Student: What stands out at the binding site on this transcriptional regulator from Actinomycetes?

Tutor: A tryptophan, whose broad ring lies against the binder's second helix. The rest of the site is mostly helical, rich in leucines and aromatic rings and dotted with arginines. Every structure and binding effect we discuss is inferred by computation, not observed.

Student: Here is the target: MDDRRERFADGLADLLASWNLPRATGRVYAALLLSDVPVTLDALQDDTGLSKGQTSTSVRELTSWGLARATTRHGGRRLYIEAEAGLDTLLDASHRRARLFIAALRDGEELVPADSPARGRLEDVVALFDGYVSAGEQILARRRDVDARSRSGEAAASG

And here is the starting minibinder: SQFEKDIKKLKEIIKELKEKVAELKKRGVITPQFALFLTFLLAEADRMIAQIVMNPFISEKEAKDFIEYLTRMLEAIEIMLEGHIKEREEAKQ

Here is the predicted structure of the unmutated complex.
Amino acid sequence: MDDRRERFADGLADLLASWNLPRATGRVYAALLLSDVPVTLDALQDDTGLSKGQTSTSVRELTSWGLARATTRHGGRRLYIEAEAGLDTLLDASHRRARLFIAALRDGEELVPADSPARGRLEDVVALFDGYVSAGEQILARRRDVDARSRSGEAAASG
Amino acid sequence: SQFEKDIKKLKEIIKELKEKVAELKKRGVITPQFALFLTFLLAEADRMIAQIVMNPFISEKEAKDFIEYLTRMLEAIEIMLEGHIKEREEAKQ
Repeated sequence: MDDRRERFADGLADLLASWNLPRATGRVYAALLLSDVPVTLDALQDDTGLSKGQTSTSVRELTSWGLARATTRHGGRRLYIEAEAGLDTLLDASHRRARLFIAALRDGEELVPADSPARGRLEDVVALFDGYVSAGEQILARRRDVDARSRSGEAAASG
Repeated sequence: SQFEKDIKKLKEIIKELKEKVAELKKRGVITPQFALFLTFLLAEADRMIAQIVMNPFISEKEAKDFIEYLTRMLEAIEIMLEGHIKEREEAKQ
């Protein structure tokens, strides 16, 4: 057993716990950061010593936060998980969370009269979150433009 | 390192803003809807910091991009907060 690997995982778990993240999720993230290749849920179980349920829950949590990506191979039969990096991925995940919130609030708008105080409160929250998403999308668009110019644009244009 | 100093500074600003938002909401200075939105943004900032701190493979460019984005985001939060307070004070006239 590699005590250095275990100490790293415990340190990350403690750090994540200080930010109100589950310790189990921090241990899974540590395992992903130390892996050079995408790994299966079974490999994560073996590495972390967590149950299948705990491991799966932690992977979903990391994915929803934009800290991990899960992909499939061979027609979608097995999930492979890897750590994600980059501002674009984190912004996309954050915008996805905000859009889910917006969608739920808009469903609620249909339950109240258009001129009610409740409708106004719902619309105010939607407008704030929509502004966040819109501003972030403009940032992402500018970043894509800068990246394309740096690479002469050919790769991005030709696919 | 400068990166570590930048991260520490951002964490301090986030903590101060969280406390300020909670206090202003409790006192009724800002609306609950606005407080909810700022709380969401500050939580998102925390999540982004968690990734850049715990990622040993982050490039210098990615680290710089994160610091720049978070700095601007926190500055925007401060501007929005001050503007909201001013609007609420004028509406009481």

How do they meet?

Tutor: The tryptophan is the target's W19, touched by binder A50 and V53. Also on helix 2, binder F37 and F40 rest on target F129 and Y132. A loop passes target L33, and helix 3 covers target L87 and L90.

Student: What does E44R+F66R do?

Tutor: Predicted affinity falls sharply, and no reliable pose emerges. Binder E44 had hydrogen-bonded to target S94 and formed a salt bridge with R97, while binder F66 lay on target G86, L87 and L90. One arginine would face a like charge and the other a greasy patch, so either could be responsible.

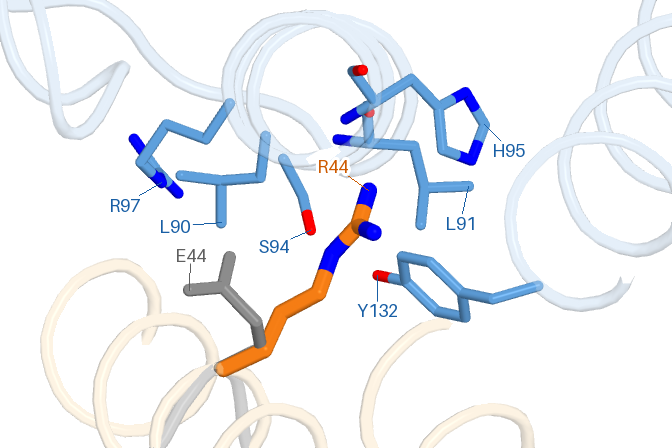
E44R laid onto the earlier pose near target S94, R97 and Y132, with the old side chain gray, the new one orange and target residues blue. Here and below, any dashes link polar atoms that lie close in one sampled model; the text counts only contacts that most of the models share.

Student: And F37Y+K61H?

Tutor: That variant is a poorer predicted binder. On helix 2, Y37 keeps the phenylalanine's packing against target L128, F129 and Y132 and adds a hydrogen bond to the L128 backbone. On helix 3, H61 drops the lysine's close approach to the like-charged target R143 and finds no lasting partner. Both changes look harmless, so the contacts don't explain the loss.

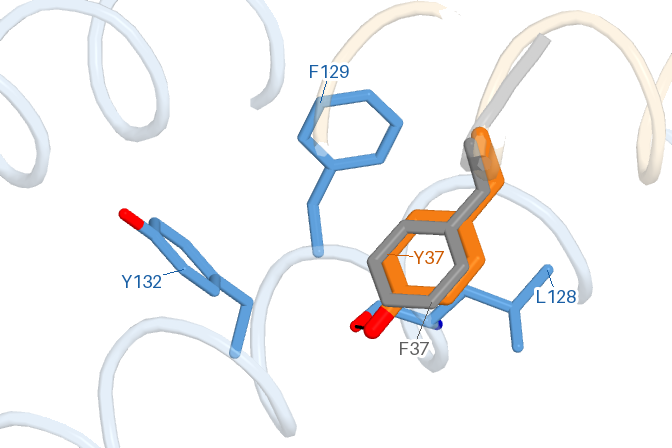
F37Y with target L128, F129 and Y132.

Student: How about Q33Y+E44N?

Tutor: It is computed to be strongly unfavorable, with no dependable placement of the binder. Binder Q33 had rested on target R121 and V125, where tyrosine may be too bulky. Asparagine at 44 is shorter than glutamate and has no charge to pair with target R97. Their effects can't be separated.

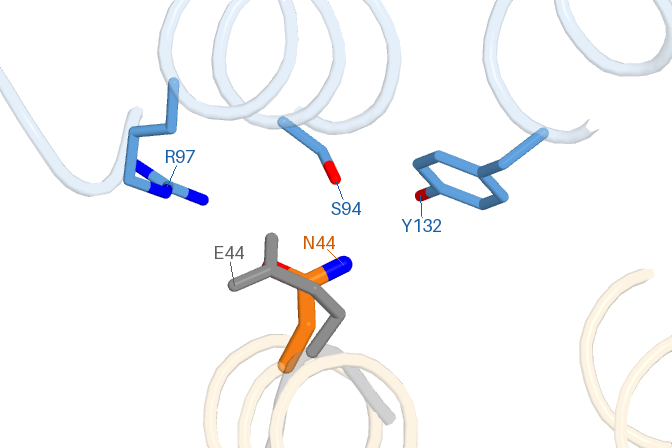
E44N laid onto the earlier pose, with target S94, R97 and Y132.

Student: What about K61R?

Tutor: Predicted affinity rises. Where the lysine sat near target R143, the arginine forms a salt bridge with target D147. Trading a repulsion for an attraction probably outweighs binder M54 losing touch with target L16. This variant becomes the current lead.

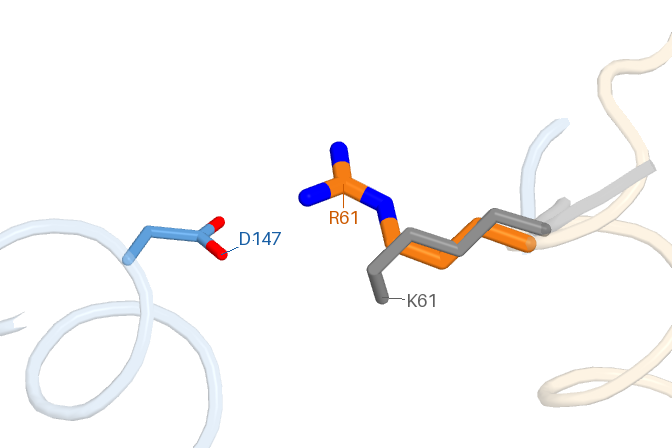
K61R with target D147.

Student: And L36F on that lead?

Tutor: Predicted affinity is about the same. In the current lead, L36 on helix 2 only grazes target V125, whereas phenylalanine reaches target F101 and F129. The added aromatic contact brings no clear gain, so leucine stays.

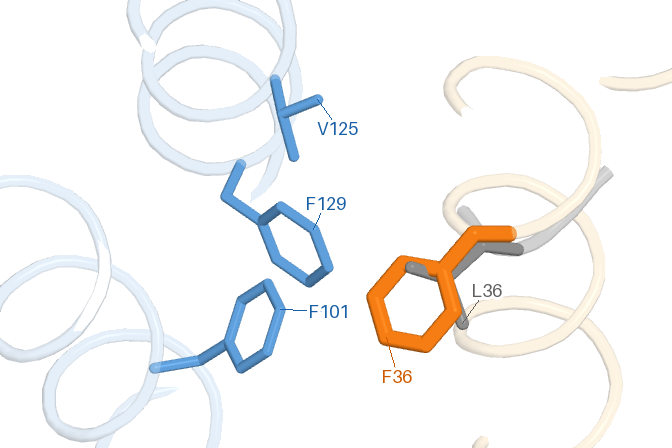
L36F with target F101, V125 and F129.

Student: What about L36F+E90A?

Tutor: The pair is computed to be roughly neutral. F36 again meets target F101 and F129, and binder position 90, on helix 3, has no persistent target contact as either residue. Binder Q51 slips off target W19. Neither mutation is kept.

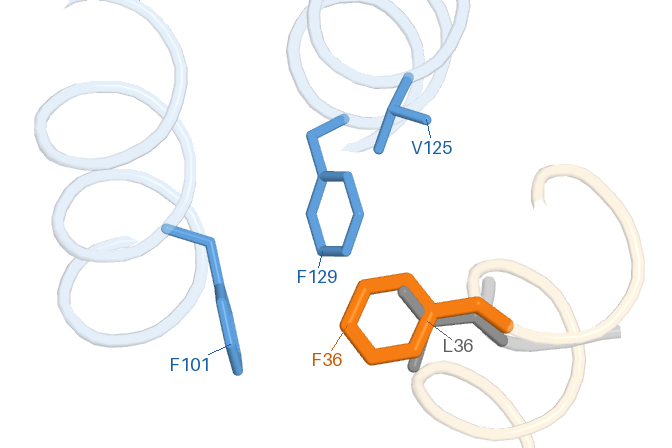
L36F with target F101, V125 and F129.

Student: How does Q33L+F40L fare?

Tutor: It is a much poorer predicted binder. Binder L33 still touches target R121 and V125, but L40 holds none of the phenylalanine's contacts with target A98, F101, F129 and Y132. The binder shifts, and its F37 leaves target L128 and Y132 for F101. Losing the ring at 40 is a plausible cause, though the pair doesn't isolate it.

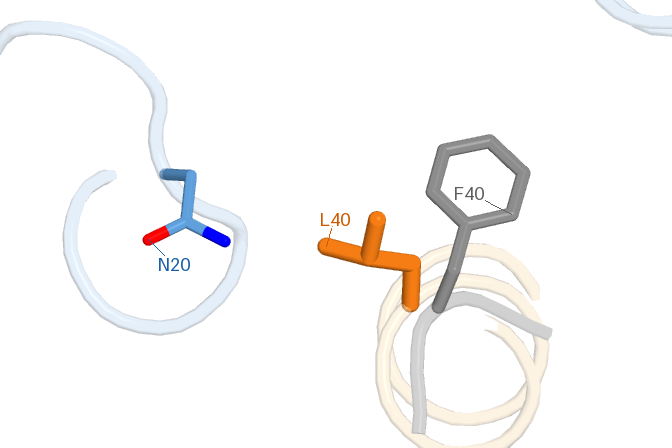
F40L near target N20, with the old binder laid onto the new pose.

Student: And A63E?

Tutor: Predicted affinity hardly moves. Neither residue at this helix 3 position engages the target consistently. Binder R61 comes near the like-charged target R143, at no evident cost. The current lead stands.

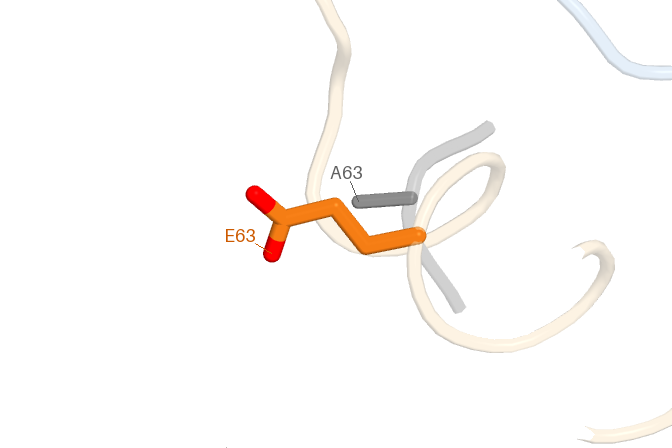
A63E, with no target residue close enough to be drawn.

Student: What happens with E44Y+E62Q?

Tutor: Predicted affinity decreases greatly, and the pose becomes uncertain. Tyrosine cannot reproduce binder E44's salt bridge to target R97. Binder E62, on helix 3, had hydrogen-bonded to the backbone of target L87 and paired with R143; glutamine could keep the hydrogen bond but lacks the charge. Every variant replacing E44 has fared badly, though always alongside another mutation.

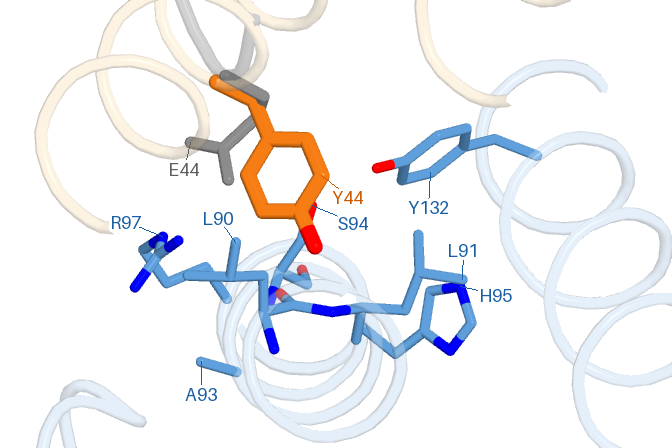
E44Y laid onto the earlier pose, with target S94, R97 and Y132 among its neighbors.

Student: And M48W+F57I?

Tutor: Predicted affinity is lower. On helix 2, tryptophan extends the methionine's contact with target L90 to L91 and S94. In the loop, I57 gives up the phenylalanine's hold on target L33 and L34 and touches A83. Binder Q51, N55 and D65 also lose packing, so the larger residue's gains may be paid for elsewhere.

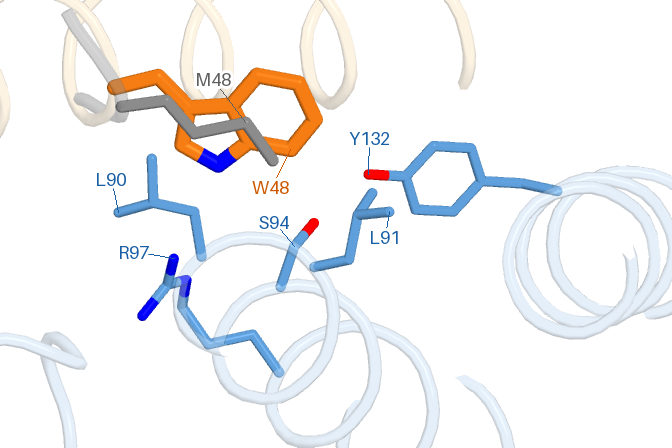
M48W with target L90, L91, S94, R97 and Y132.

Student: What about I52W+P56I?

Tutor: This pair is computed to be unfavorable. Binder position 52, late in helix 2, keeps target L90 and trades A85 for G86. Loop position 56 moves from target L33 to F8. Binder N55 gains a hydrogen bond to target Y29, while Q51 leaves W19. That mixed exchange offers no clear explanation, although removing proline could loosen the loop.

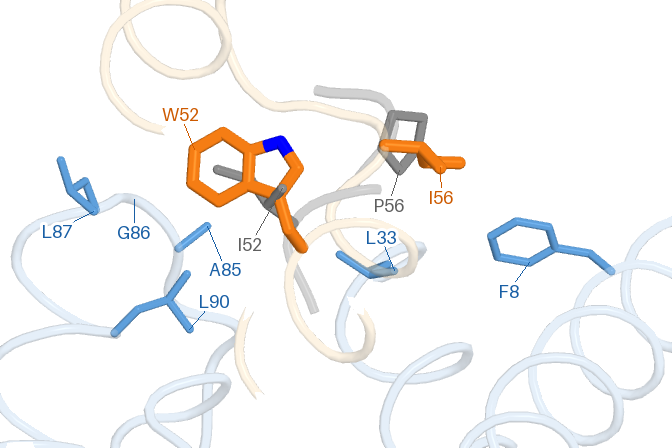
I52W and P56I with target F8, L33, A85, G86, L87 and L90.

Student: What does F37L do?

Tutor: Predicted affinity falls steeply, and no convincing pose remains. This single mutation shows that binder F37 matters. Leucine is also hydrophobic, but it is smaller and not flat, and it presumably cannot fill the space the ring occupies against target L128, F129 and Y132.

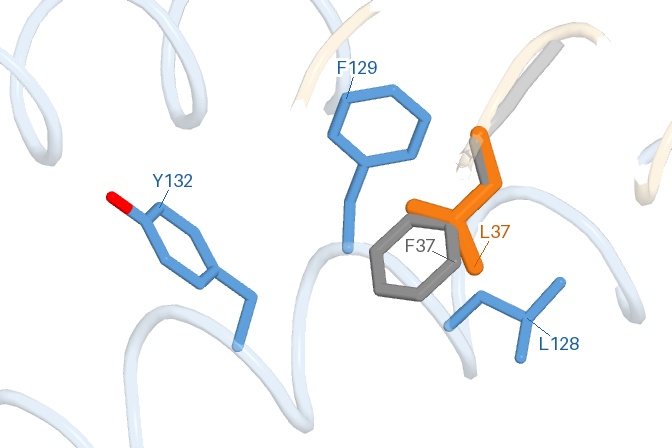
F37L laid onto the earlier pose, with target L128, F129 and Y132.

Student: And Q33E+Q51A?

Tutor: That is a better predicted binder. Binder E33 keeps its packing on target R121 and V125 and adds a salt bridge to R121. On helix 2, Q51 had touched target W19, L67 and L90; alanine retains only L67. Binder E44, M54 and P56 gain packing on target S94, L16 and F8, respectively. The charge pair may help, or the smaller residue may let the helix settle. Both mutations enter the current lead.

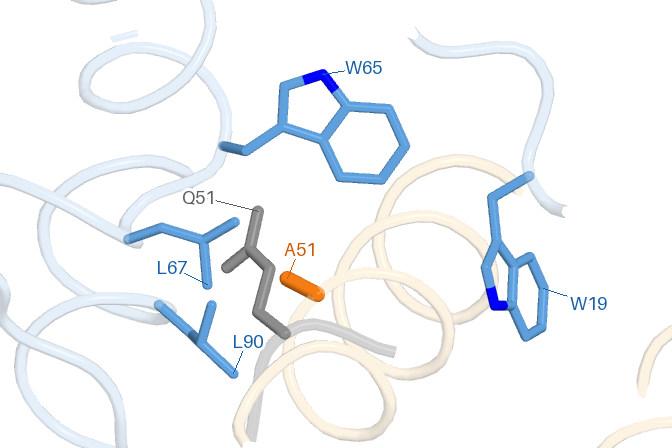
Q51A with target W19, W65, L67 and L90.

Student: How about L36F+E87K?

Tutor: Predicted affinity decreases. Binder position 87, on helix 3 and previously free of the target, now forms a salt bridge with target D124. But the pose shifts: F36 has no stable contact, binder E33 leaves target R121 and V125, and binder F37 leaves L128. Since L36F was neutral on the previous lead, the lysine may be pulling the binder out of place.

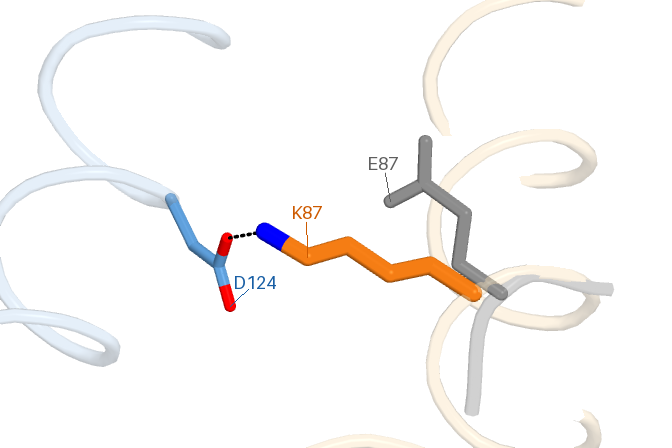
E87K with target D124, the old binder laid onto the new pose.

Student: And F57Y?

Tutor: It is about as good a predicted binder as the current lead. The loop's ring still lies on target L33, and its hydroxyl can supply the new hydrogen bond to that residue's backbone. Binder F34 gains target L128 while binder P56 loses F8. Phenylalanine is retained.

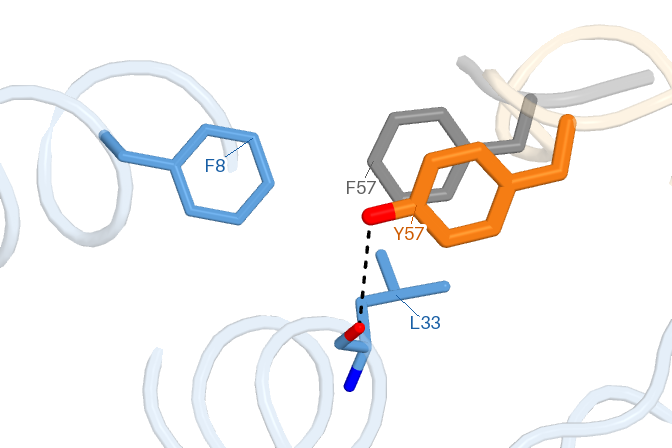
F57Y with target F8 and L33.

Student: What about A43G+F66L?

Tutor: Predicted affinity increases. Binder position 43, on helix 2, makes no steady contact before or after. In the current lead F66 touches only target L90, whereas L66 meets both L87 and L90. A branched side chain may nest better between those leucines, though a contribution from glycine can't be excluded. Both mutations are carried forward.

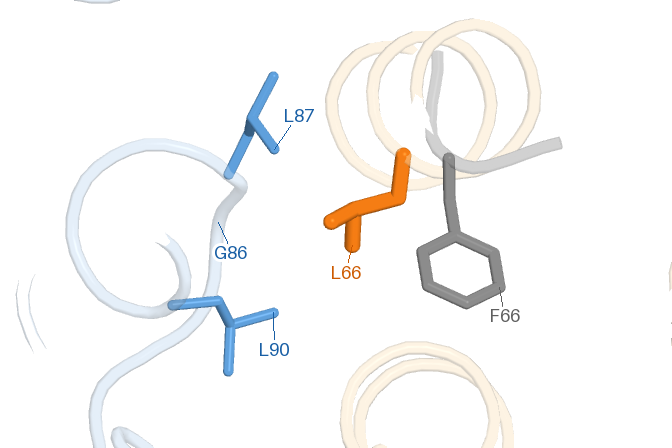
F66L with target G86, L87 and L90.

Student: And L36F+A51V?

Tutor: Predicted affinity is lower. Binder L36 now rests on target F101, and phenylalanine adds F129. Binder A51 now touches target L90, and valine adds L67 and A85. The longer contact list doesn't explain the decline, but valine may crowd this spot, and it suits a helix less well than alanine.

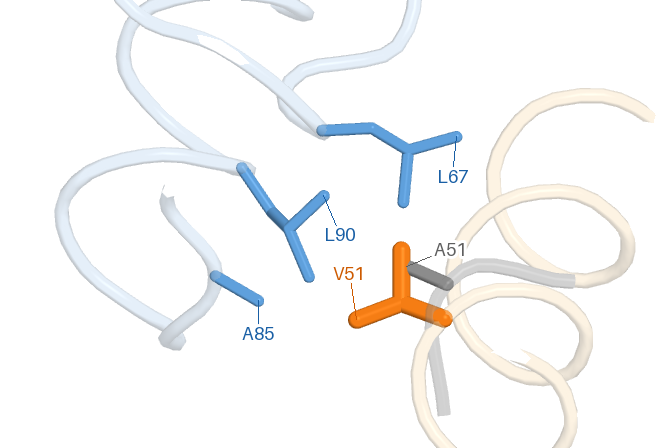
A51V with target L67, A85 and L90.

Student: What does L36F do alone on this lead?

Tutor: Predicted affinity is essentially unchanged. F36 adds target F129 to F101, while binder R61 loses its salt bridge with target D147. Leucine stays, and the comparison points to A51V as the source of the preceding loss.

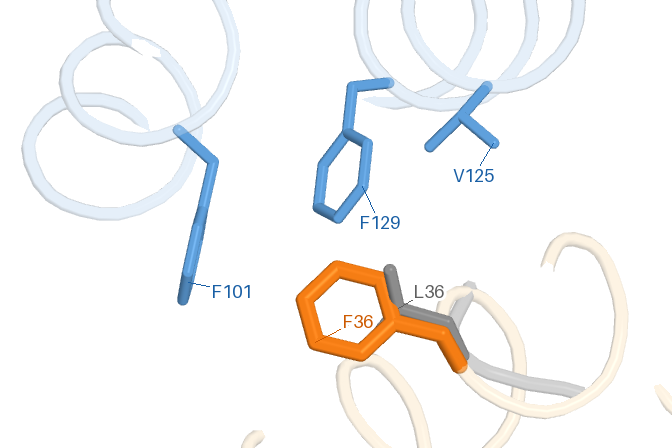
L36F with target F101, V125 and F129.

Student: Which design is best overall?

Tutor: The one carrying Q33E+A43G+Q51A+K61R+F66L. It is a far better predicted binder than the start, with a confidently modelled interface: SQFEKDIKKLKEIIKELKEKVAELKKRGVITPEFALFLTFLLGEADRMIAAIVMNPFISEREAKDLIEYLTRMLEAIEIMLEGHIKEREEAKQ

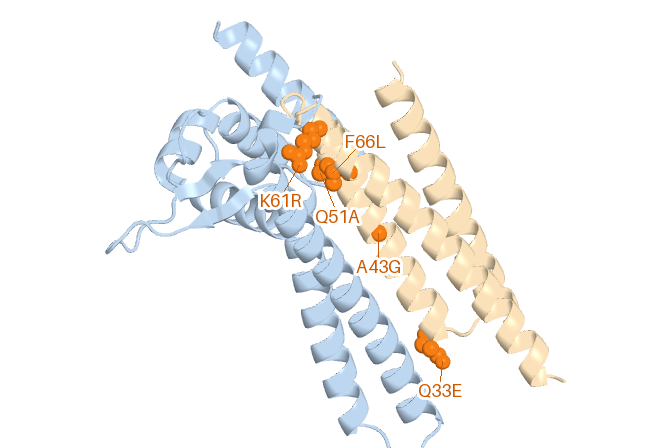
The final complex, target pale blue and binder pale orange, with side chains that differ from the start as orange spheres.

Student: So what does this target want from a binder?

Tutor: The predictions favor phenylalanine at binder 37 and 40, against target F129 and Y132, with the firmest evidence at 37. They favor glutamate at 44 for target S94 and R97, and arginine at 61 within reach of target D147. Glutamate at 33, alanine at 51 and leucine at 66 belong to improved designs, though each arrived in a pair.

In the final model, binder I49, A50 and M54 cover target W19, and binder M48, L66 and Y69 give nonpolar cover to the patch of target L87, L90 and L91. Loop position 57 takes either phenylalanine or tyrosine beside target L33.

The predictions argue against shrinking the ring at 37, and probably against shrinking 40, removing the acid at 44 or putting valine at 51. Extra bulk at 36 earns nothing, and a new hydrogen bond or salt bridge is no assurance of a predicted gain, especially when the existing packing is disturbed.